# Design review: a minibinder for a Companilactobacillus DUF1828 protein

The starting design was a 93-residue minibinder with four helices, set against a DUF1828 domain-containing protein from Companilactobacillus. All structures and outcomes here were computed, not measured in an assay.

Target sequence: MDTVEMRKAYFEWLRENEKYTELSTNSIRIETPFLDNSLEHIVLYVTNDNPKIIITDNGRTLDNLETHGFTFKIGSPRYILLHSILKMFDLDIFDGEVHIECMEEDFPFAKQKILQGLIRINDLTFLNDVD

Starting binder: SLADELYAIAERALRRRSRELRRQAGEAAARGAPAAEIAALLEQLRVVKRALEDLYDVPKDAETFLASLVEKNGPPFERLVRRVRDRARRRRR

The predicted pose of the binder on its target:
Amino acid sequence: MDTVEMRKAYFEWLRENEKYTELSTNSIRIETPFLDNSLEHIVLYVTNDNPKIIITDNGRTLDNLETHGFTFKIGSPRYILLHSILKMFDLDIFDGEVHIECMEEDFPFAKQKILQGLIRINDLTFLNDVD
Amino acid sequence: SLADELYAIAERALRRRSRELRRQAGEAAARGAPAAEIAALLEQLRVVKRALEDLYDVPKDAETFLASLVEKNGPPFERLVRRVRDRARRRRR
Repeated sequence: MDTVEMRKAYFEWLRENEKYTELSTNSIRIETPFLDNSLEHIVLYVTNDNPKIIITDNGRTLDNLETHGFTFKIGSPRYILLHSILKMFDLDIFDGEVHIECMEEDFPFAKQKILQGLIRINDLTFLNDVD
Repeated sequence: SLADELYAIAERALRRRSRELRRQAGEAAARGAPAAEIAALLEQLRVVKRALEDLYDVPKDAETFLASLVEKNGPPFERLVRRVRDRARRRRR
């Protein structure tokens, strides 16, 4: 199997399995093929905050963890890990929403960062009593 | 814009309500609640899930969607819609 055909097959699959929906002239909803720990597709929202854009999960990730009983008390091991993940991927939290801000030309890289971060944050559900 | 904020805030509010109703129905079933109580929760869940599906079809105007939600479903959604509008105003800059 040659490298050109493998790369092409994966990008075509991504194109077919990712859905971009224009919500307004200023905002987009992206349904991605990546899954959270509930086996639901990760959904991103992109809004124009001129001159930058904001990519956010609209609070879904932390809302889901809260619903399953996972809290983030200041100073707890889970809180420390959460903030380490945020710093690693240049993410911030506002009002329970995980987001990244970037220039429009940096969208592909910023999207990759927030996707990786959201997956890592979802994995905090595997955290038991940590020493 | 405010319209963009309303879509996202409404989606999150409806999604949170759906999850809460699902949790309440499960708790009621686990404690052996009367069938009528469980049925009422599941009906509310159906209405909320329908509203989410309507929202995902991307209404022409988020304000019109919220007004229609209250008109069609009455008082149960008035508080939710009020919170959505209040939150959207606080986020605007």

The binder's first helix supplied most of the interface. Its Asp4 and Tyr7 lay against target strands around Leu23 and Tyr45, while Ala8 and Glu11 met target Asn58. Further along, binder Arg12, Arg15 and Arg16 converged on target Asp63, and Arg19 reached target Glu40 and Asn64. Outside this helix, binder Tyr56 rested on target Arg29, and binder Arg87 and Arg91 paired with target Asp95 and Glu97, respectively.

Each round made replacements in the incumbent, the best design so far, and was compared with it.

## Round 1: Arg15Lys

For Arg15Lys, the direction of predicted binding was downward. Binder Arg15 had formed a salt bridge with target Asp63 and a hydrogen bond to the Asn58 backbone, while lying against the similarly charged Arg60. The variant could not be placed reliably on the target. Lysine keeps the charge, so arginine's reach and its flat, hydrogen-bonding guanidinium group probably mattered.

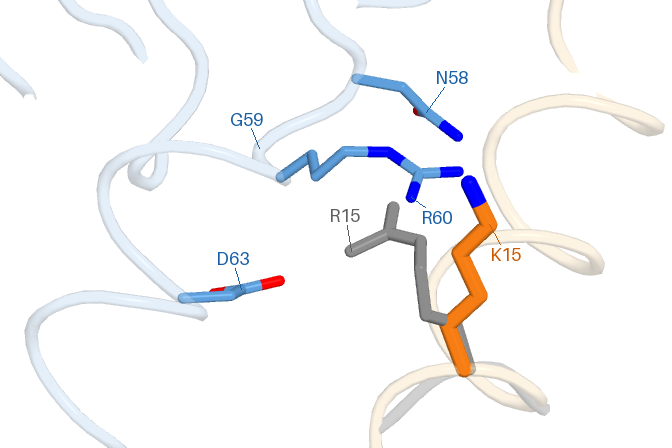
Arg15Lys laid onto the earlier pose near target Asn58, Arg60 and Asp63, with the old side chain gray, the new one orange and target residues blue. Dashes in these pictures mark polar contacts in a single prediction; the text follows the consensus of the predictions, so the two can differ.

## Round 2: Glu11Gln

Glu11Gln was expected to weaken binding. Binder Glu11 had hydrogen-bonded to target Asn58, and the variant's position on the target was uncertain. Glutamine can make such a bond too, which suggested that the negative charge was useful near target Arg29 and Arg60.

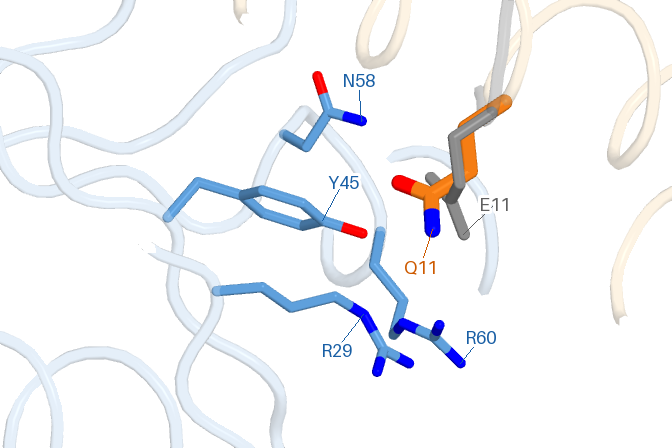
Glu11Gln laid onto the earlier pose, with target Arg29, Tyr45, Asn58 and Arg60.

## Round 3: Arg12Glu

With Arg12Glu, predicted binding suffered. Binder Arg12 had lain across target Asn58 and Gly59, pairing with Asp63 and hydrogen-bonding to the Asp95 backbone. No dependable complex emerged for the variant. A carboxylate in this acidic patch would likely turn attraction into repulsion.

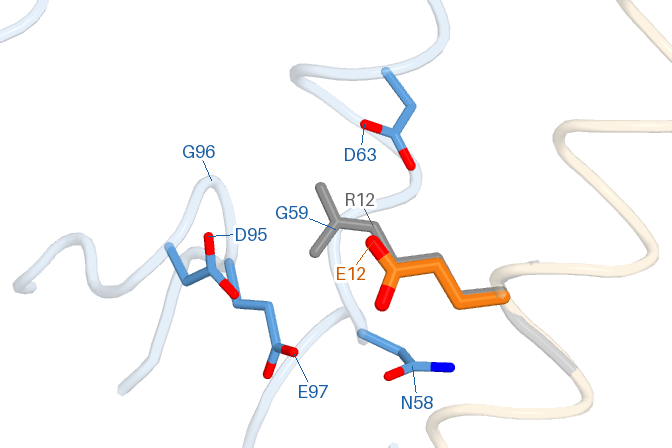
Arg12Glu laid onto the earlier pose, with target Asn58, Asp63, Asp95 and Glu97.

## Round 4: Arg12Met + Arg16Ser + Arg19Pro + Val58Leu

The Arg12Met + Arg16Ser + Arg19Pro + Val58Leu change hurt modelled binding and left the arrangement unresolved. The three binder arginines had supplied salt bridges to target Asp63, Glu66 and Glu40, and binder Val58 had touched target Leu23. Losing those charges could explain the result, as could putting proline inside a helix, but the replacements could not be judged separately.

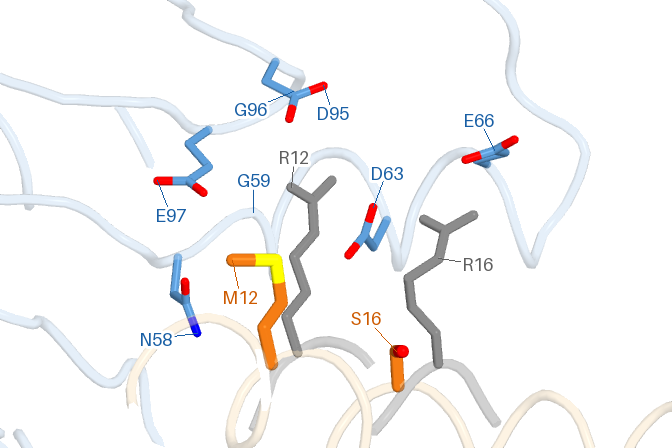
Arg12Met and Arg16Ser laid onto the earlier pose, with target Asp63, Glu66 and Asp95.

## Round 5: Arg91Asp

Arg91Asp sent predicted binding downward. Arg91, in the binder's tail, had formed a salt bridge with target Glu97, and the variant had no trustworthy placement. Aspartate is short and shares its would-be partner's charge, so even this peripheral pairing appeared to count.

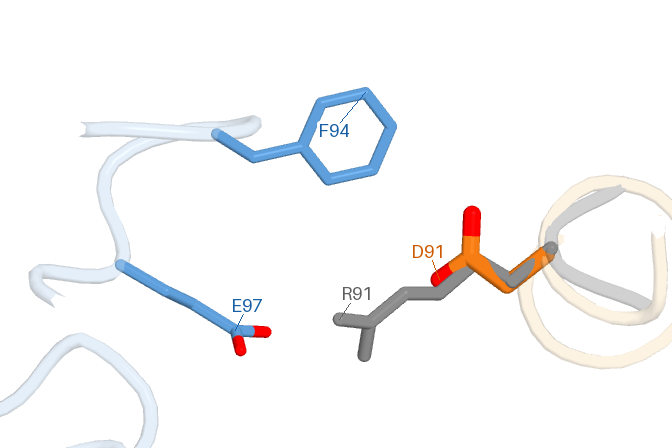
Arg91Asp laid onto the earlier pose, with target Phe94 and Glu97.

## Round 6: Glu5His

Glu5His was expected to improve binding greatly, and the variant became the incumbent. Glu5, in the first helix, had made no lasting contact, and histidine only grazed target Thr47.

The larger differences lay elsewhere. Binder Asp4 gained contact with target Asn26 and a backbone hydrogen bond with Ser27, and binder Tyr7 settled against target Arg29. Binder Arg19 lost its bridge to target Glu40 but also left the like charge of Arg60. Removing an acid may have let the helix seat better, since histidine's own contact seemed too slight to explain the gain.

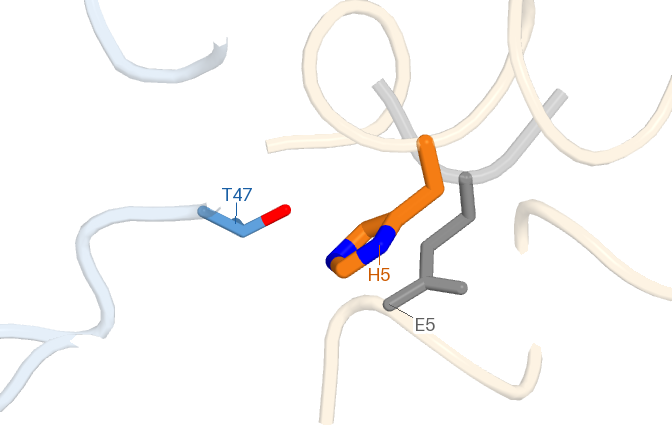
Glu5His beside target Thr47.

## Round 7: Tyr56Phe

With Tyr56Phe, computed binding suffered. Both rings, in the binder's second helix, rested on target Arg29. However, the adjoining binder loop let go: Pro59 left target Thr21, and Lys60 lost its packing and salt bridge with target Glu22. The hydroxyl may have helped position this region, although no direct bond from it to the target was seen.

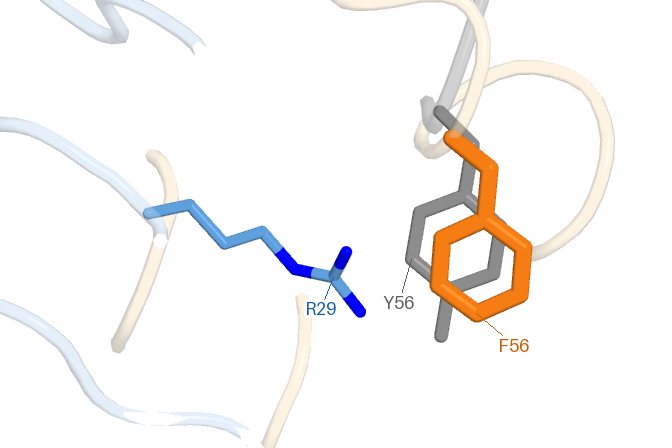
Tyr56Phe beside target Arg29.

## Round 8: Ala8Phe + Glu11Tyr + Glu63Val + Arg87Asp

The Ala8Phe + Glu11Tyr + Glu63Val + Arg87Asp change hurt predicted binding badly. In the incumbent, binder Ala8 and Glu11 both lay against target Tyr45, with Glu11 also hydrogen-bonding to it and pairing with Arg29. Binder Arg87 bridged to target Asp95, while binder Glu63 made no steady contact. The variant could not be positioned with confidence. Crowding from two new rings and the loss of charge pairs were both plausible causes.

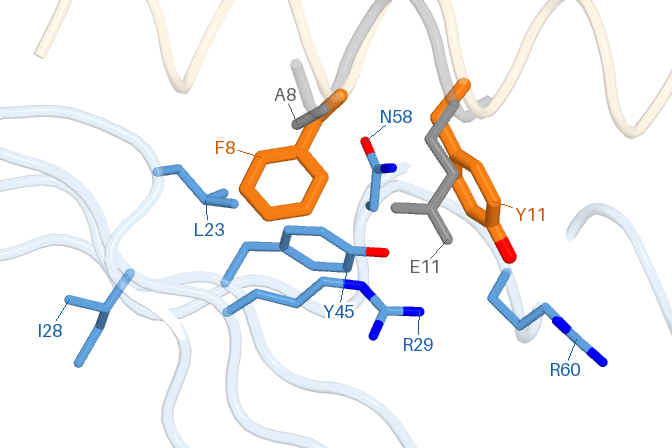
Glu11Tyr and Ala8Phe laid onto the earlier pose, with target Arg29, Tyr45 and Asn58.

## Round 9: His5Glu + Ala8Phe + Arg12Lys + Tyr56Phe

For His5Glu + Ala8Phe + Arg12Lys + Tyr56Phe, predicted binding moved downward, and the binder sat differently. Its Phe8 spread across target Leu23, Tyr45, Thr47 and Asn58, while Glu5 brushed Leu23 and Ser24. Binder Lys12 still reached target Asn58 and Glu97 but lacked arginine's links to Asp63 and Asp95, and binder Phe56 left target Arg29. The wider packing did not rescue a set that undid round 6 and repeated round 7.

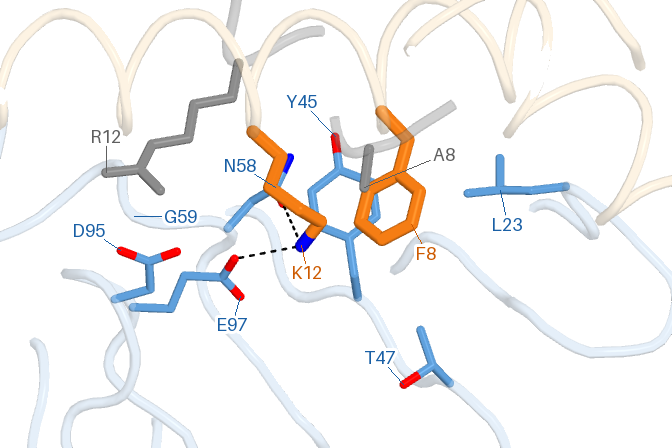
Arg12Lys and Ala8Phe, with target Tyr45, Asn58, Asp95 and Glu97.

## Round 10: Ala8Val

Ala8Val was expected to weaken binding. Valine kept alanine's contact with target Tyr45 and its backbone hydrogen bond with Asn58, but binder Asp4 lost its backbone bond with target Ser27. A branched side chain, less comfortable in a helix, may have nudged the helix away. The phenylalanine variants were also consistent with a preference for a small residue here.

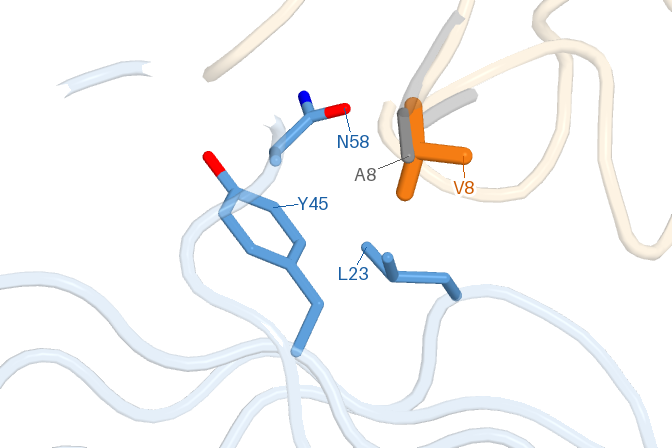
Ala8Val, with target Leu23, Tyr45 and Asn58.

## Round 11: Arg19Leu + Ala35Val + Ile38Val + Thr64Gly

With Arg19Leu + Ala35Val + Ile38Val + Thr64Gly, predicted binding improved, and all four replacements entered the incumbent. Binder Arg19 had touched and hydrogen-bonded to target Thr67, whereas leucine lay across Asp63, Asn64 and Thr67 on the target's helix. Even polar residues offer carbon surfaces for such packing. The other three sites, in the binder's second and third helices, made no regular target contact before or after. Leucine was the likeliest contributor, but it was not tested alone.

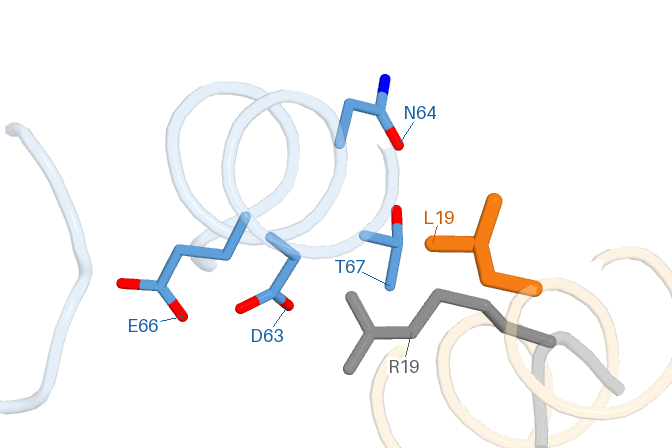
Arg19Leu, with target Asp63, Asn64 and Thr67.

## Round 12: Arg93Gln

The Arg93Gln change was about neutral for modelled binding and was not kept. The binder's terminal arginine had touched target Asp49 without a salt bridge, and glutamine gave up that contact. It was apparently dispensable.

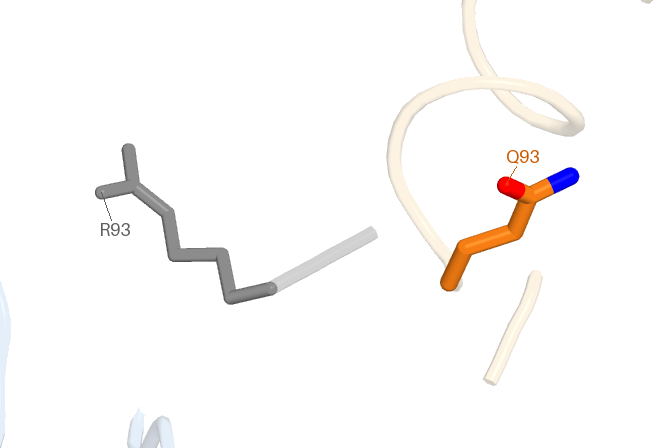
Arg93Gln with the old binder laid onto the new pose and no target residue close enough to draw.

## Round 13: Ala8Val + Arg15Ala + Leu19Tyr + Lys60Arg

Ala8Val + Arg15Ala + Leu19Tyr + Lys60Arg sent predicted binding sharply downward. Binder Val8 kept alanine's contacts, Tyr19 kept leucine's and added a hydrogen bond to target Arg60, and the new arginine in the binder's loop still paired with target Glu22 while reaching Leu23 and Ser24.

However, binder Ala15 could not keep the bridge that Arg15 now made to target Glu40, although binder Arg22 picked up that partner. Binder Asp4 also left target Asn26. Earlier single replacements cast suspicion on positions 8 and 15, without settling the blame here.

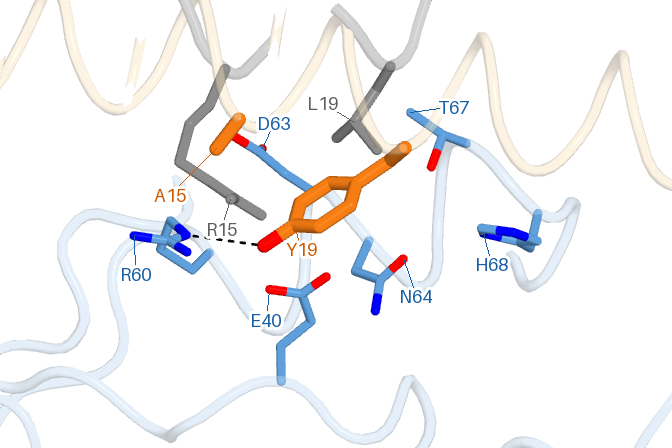
Leu19Tyr and Arg15Ala, with target Glu40, Arg60, Asn64 and Thr67.

## Round 14: Ala3Arg

Ala3Arg was expected to weaken binding. Both side chains, near the start of the first helix, only skimmed target Ser24. Binder Tyr7 and Glu11 lost their hold on target Arg29, and Glu11 traded its hydrogen bond with Tyr45 for one with Asn58. Binder Tyr56 and Val58 gained contacts that apparently did not compensate. How arginine caused this shift was unclear.

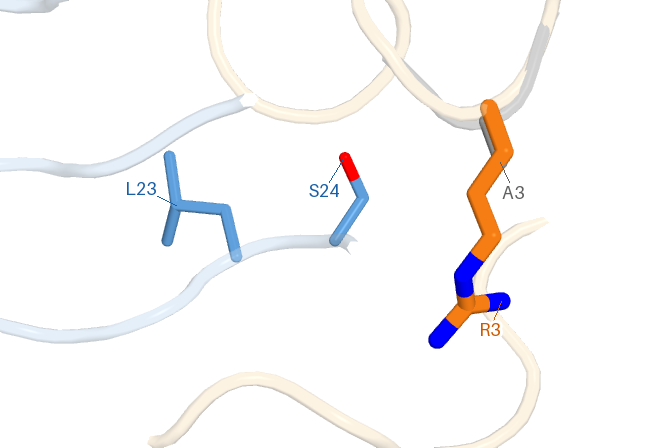
Ala3Arg, with target Leu23 and Ser24.

## Round 15: Tyr56Arg

With Tyr56Arg, predicted binding suffered. The new arginine made a salt bridge with target Glu31 and a backbone hydrogen bond with Arg29, but the ring's packing on Arg29 was gone. Binder Tyr7 and Glu11 shifted as in round 14. Together with round 7, this suggested that the site preferred tyrosine's ring and hydroxyl together.

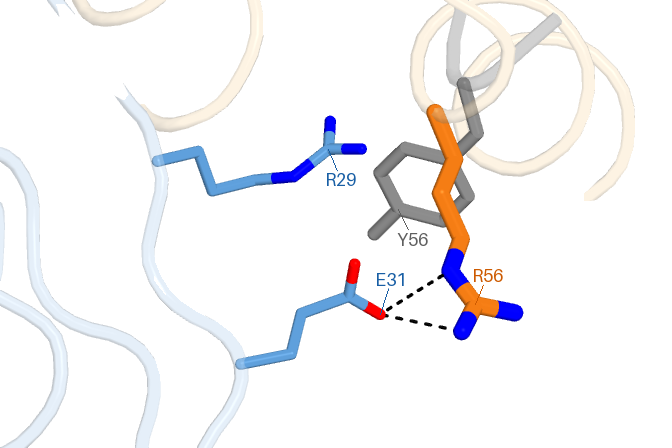
Tyr56Arg, with target Arg29 and Glu31.

## Round 16: Leu19Arg + Glu53Asp + Lys60Glu + Arg87Asp

The Leu19Arg + Glu53Asp + Lys60Glu + Arg87Asp change hurt computed binding severely. Binder Arg19 bonded to target Asp63 and Thr67 but lacked leucine's contact with Asn64, and binder position 53 stayed out of contact. The charge reversals at binder positions 60 and 87 removed salt bridges to target Glu22 and Asp95. These were plausible causes, though neither was isolated.

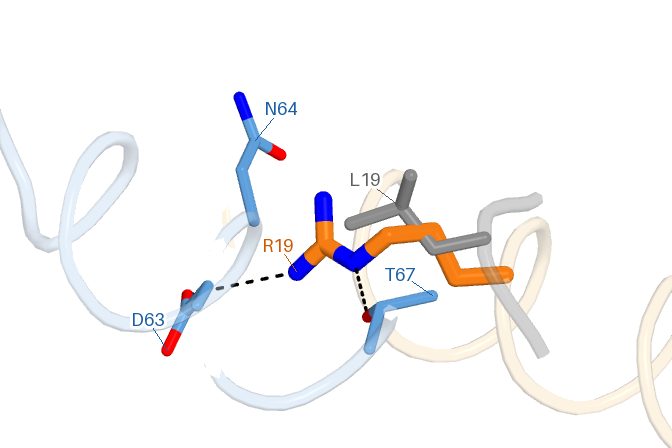
Leu19Arg, with target Asp63, Asn64 and Thr67.

## Round 17: Asn73Ala

For Asn73Ala, the direction of predicted binding was steeply downward. Neither residue, in the binder's third helix, made steady target contact, yet binder Tyr7 and Glu11 again lost their links to target Arg29. Asn73 may have supported the binder's own fold, but the contacts did not explain so large a drop.

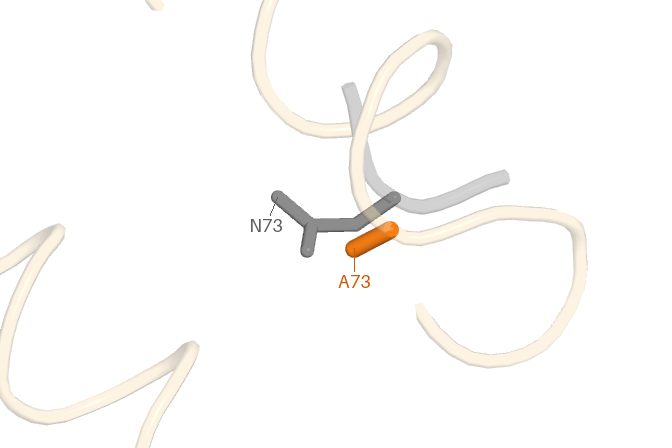
Asn73Ala, with no target residue close enough to draw.

## Round 18: Ala40Ser

Ala40Ser was expected to leave binding about as it was, and the incumbent stayed. This site in the binder's second helix had no persistent target contact with either residue, which probably explained its tolerance of a small polar group.

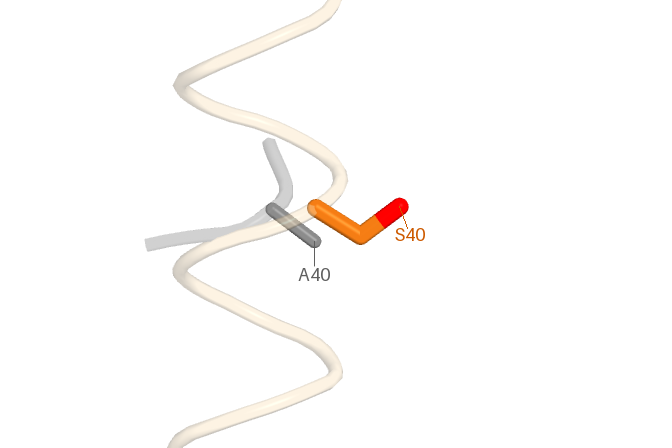
Ala40Ser, with no target residue close enough to draw.

## The final design and what the target wants

The best design came from round 11 and carried Glu5His + Arg19Leu + Ala35Val + Ile38Val + Thr64Gly. Its interface was modelled with confidence, and its predicted binding was far better than that of the starting design.

Final binder: SLADHLYAIAERALRRRSLELRRQAGEAAARGAPVAEVAALLEQLRVVKRALEDLYDVPKDAEGFLASLVEKNGPPFERLVRRVRDRARRRRR

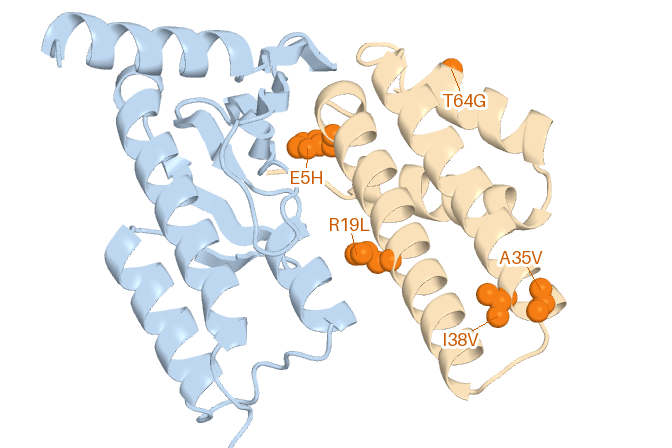
The final complex, with the target pale blue, the binder pale orange and side chains that differ from the start as orange spheres.

The predictions favored a first helix whose chemistry changed along its length. Toward the target's strands, they favored binder Asp4 near target Ser24 and Asn26, histidine over glutamate at position 5, Tyr7 against target Leu23 and Arg29, a small Ala8 against Tyr45, and an acidic Glu11 between Arg29 and Arg60. Further along, they favored arginine at binder positions 12 and 15, facing target Asp63, Glu97 and Glu40. Binder Arg16 and Leu19 met the target's helix, though their support came only from combined replacements.

Around that helix, the predictions favored binder Tyr56 on target Arg29 and positive charges at binder positions 60, 87 and 91, opposite target Glu22, Asp95 and Glu97. The evidence was most direct for Arg91. They disfavored acids facing the target's acids, extra bulk at binder positions 3 and 8, and alanine in place of Asn73. Even conservative replacements were costly at the interface, and new contacts did not make up for loosening binder Tyr7 and Glu11 from target Arg29.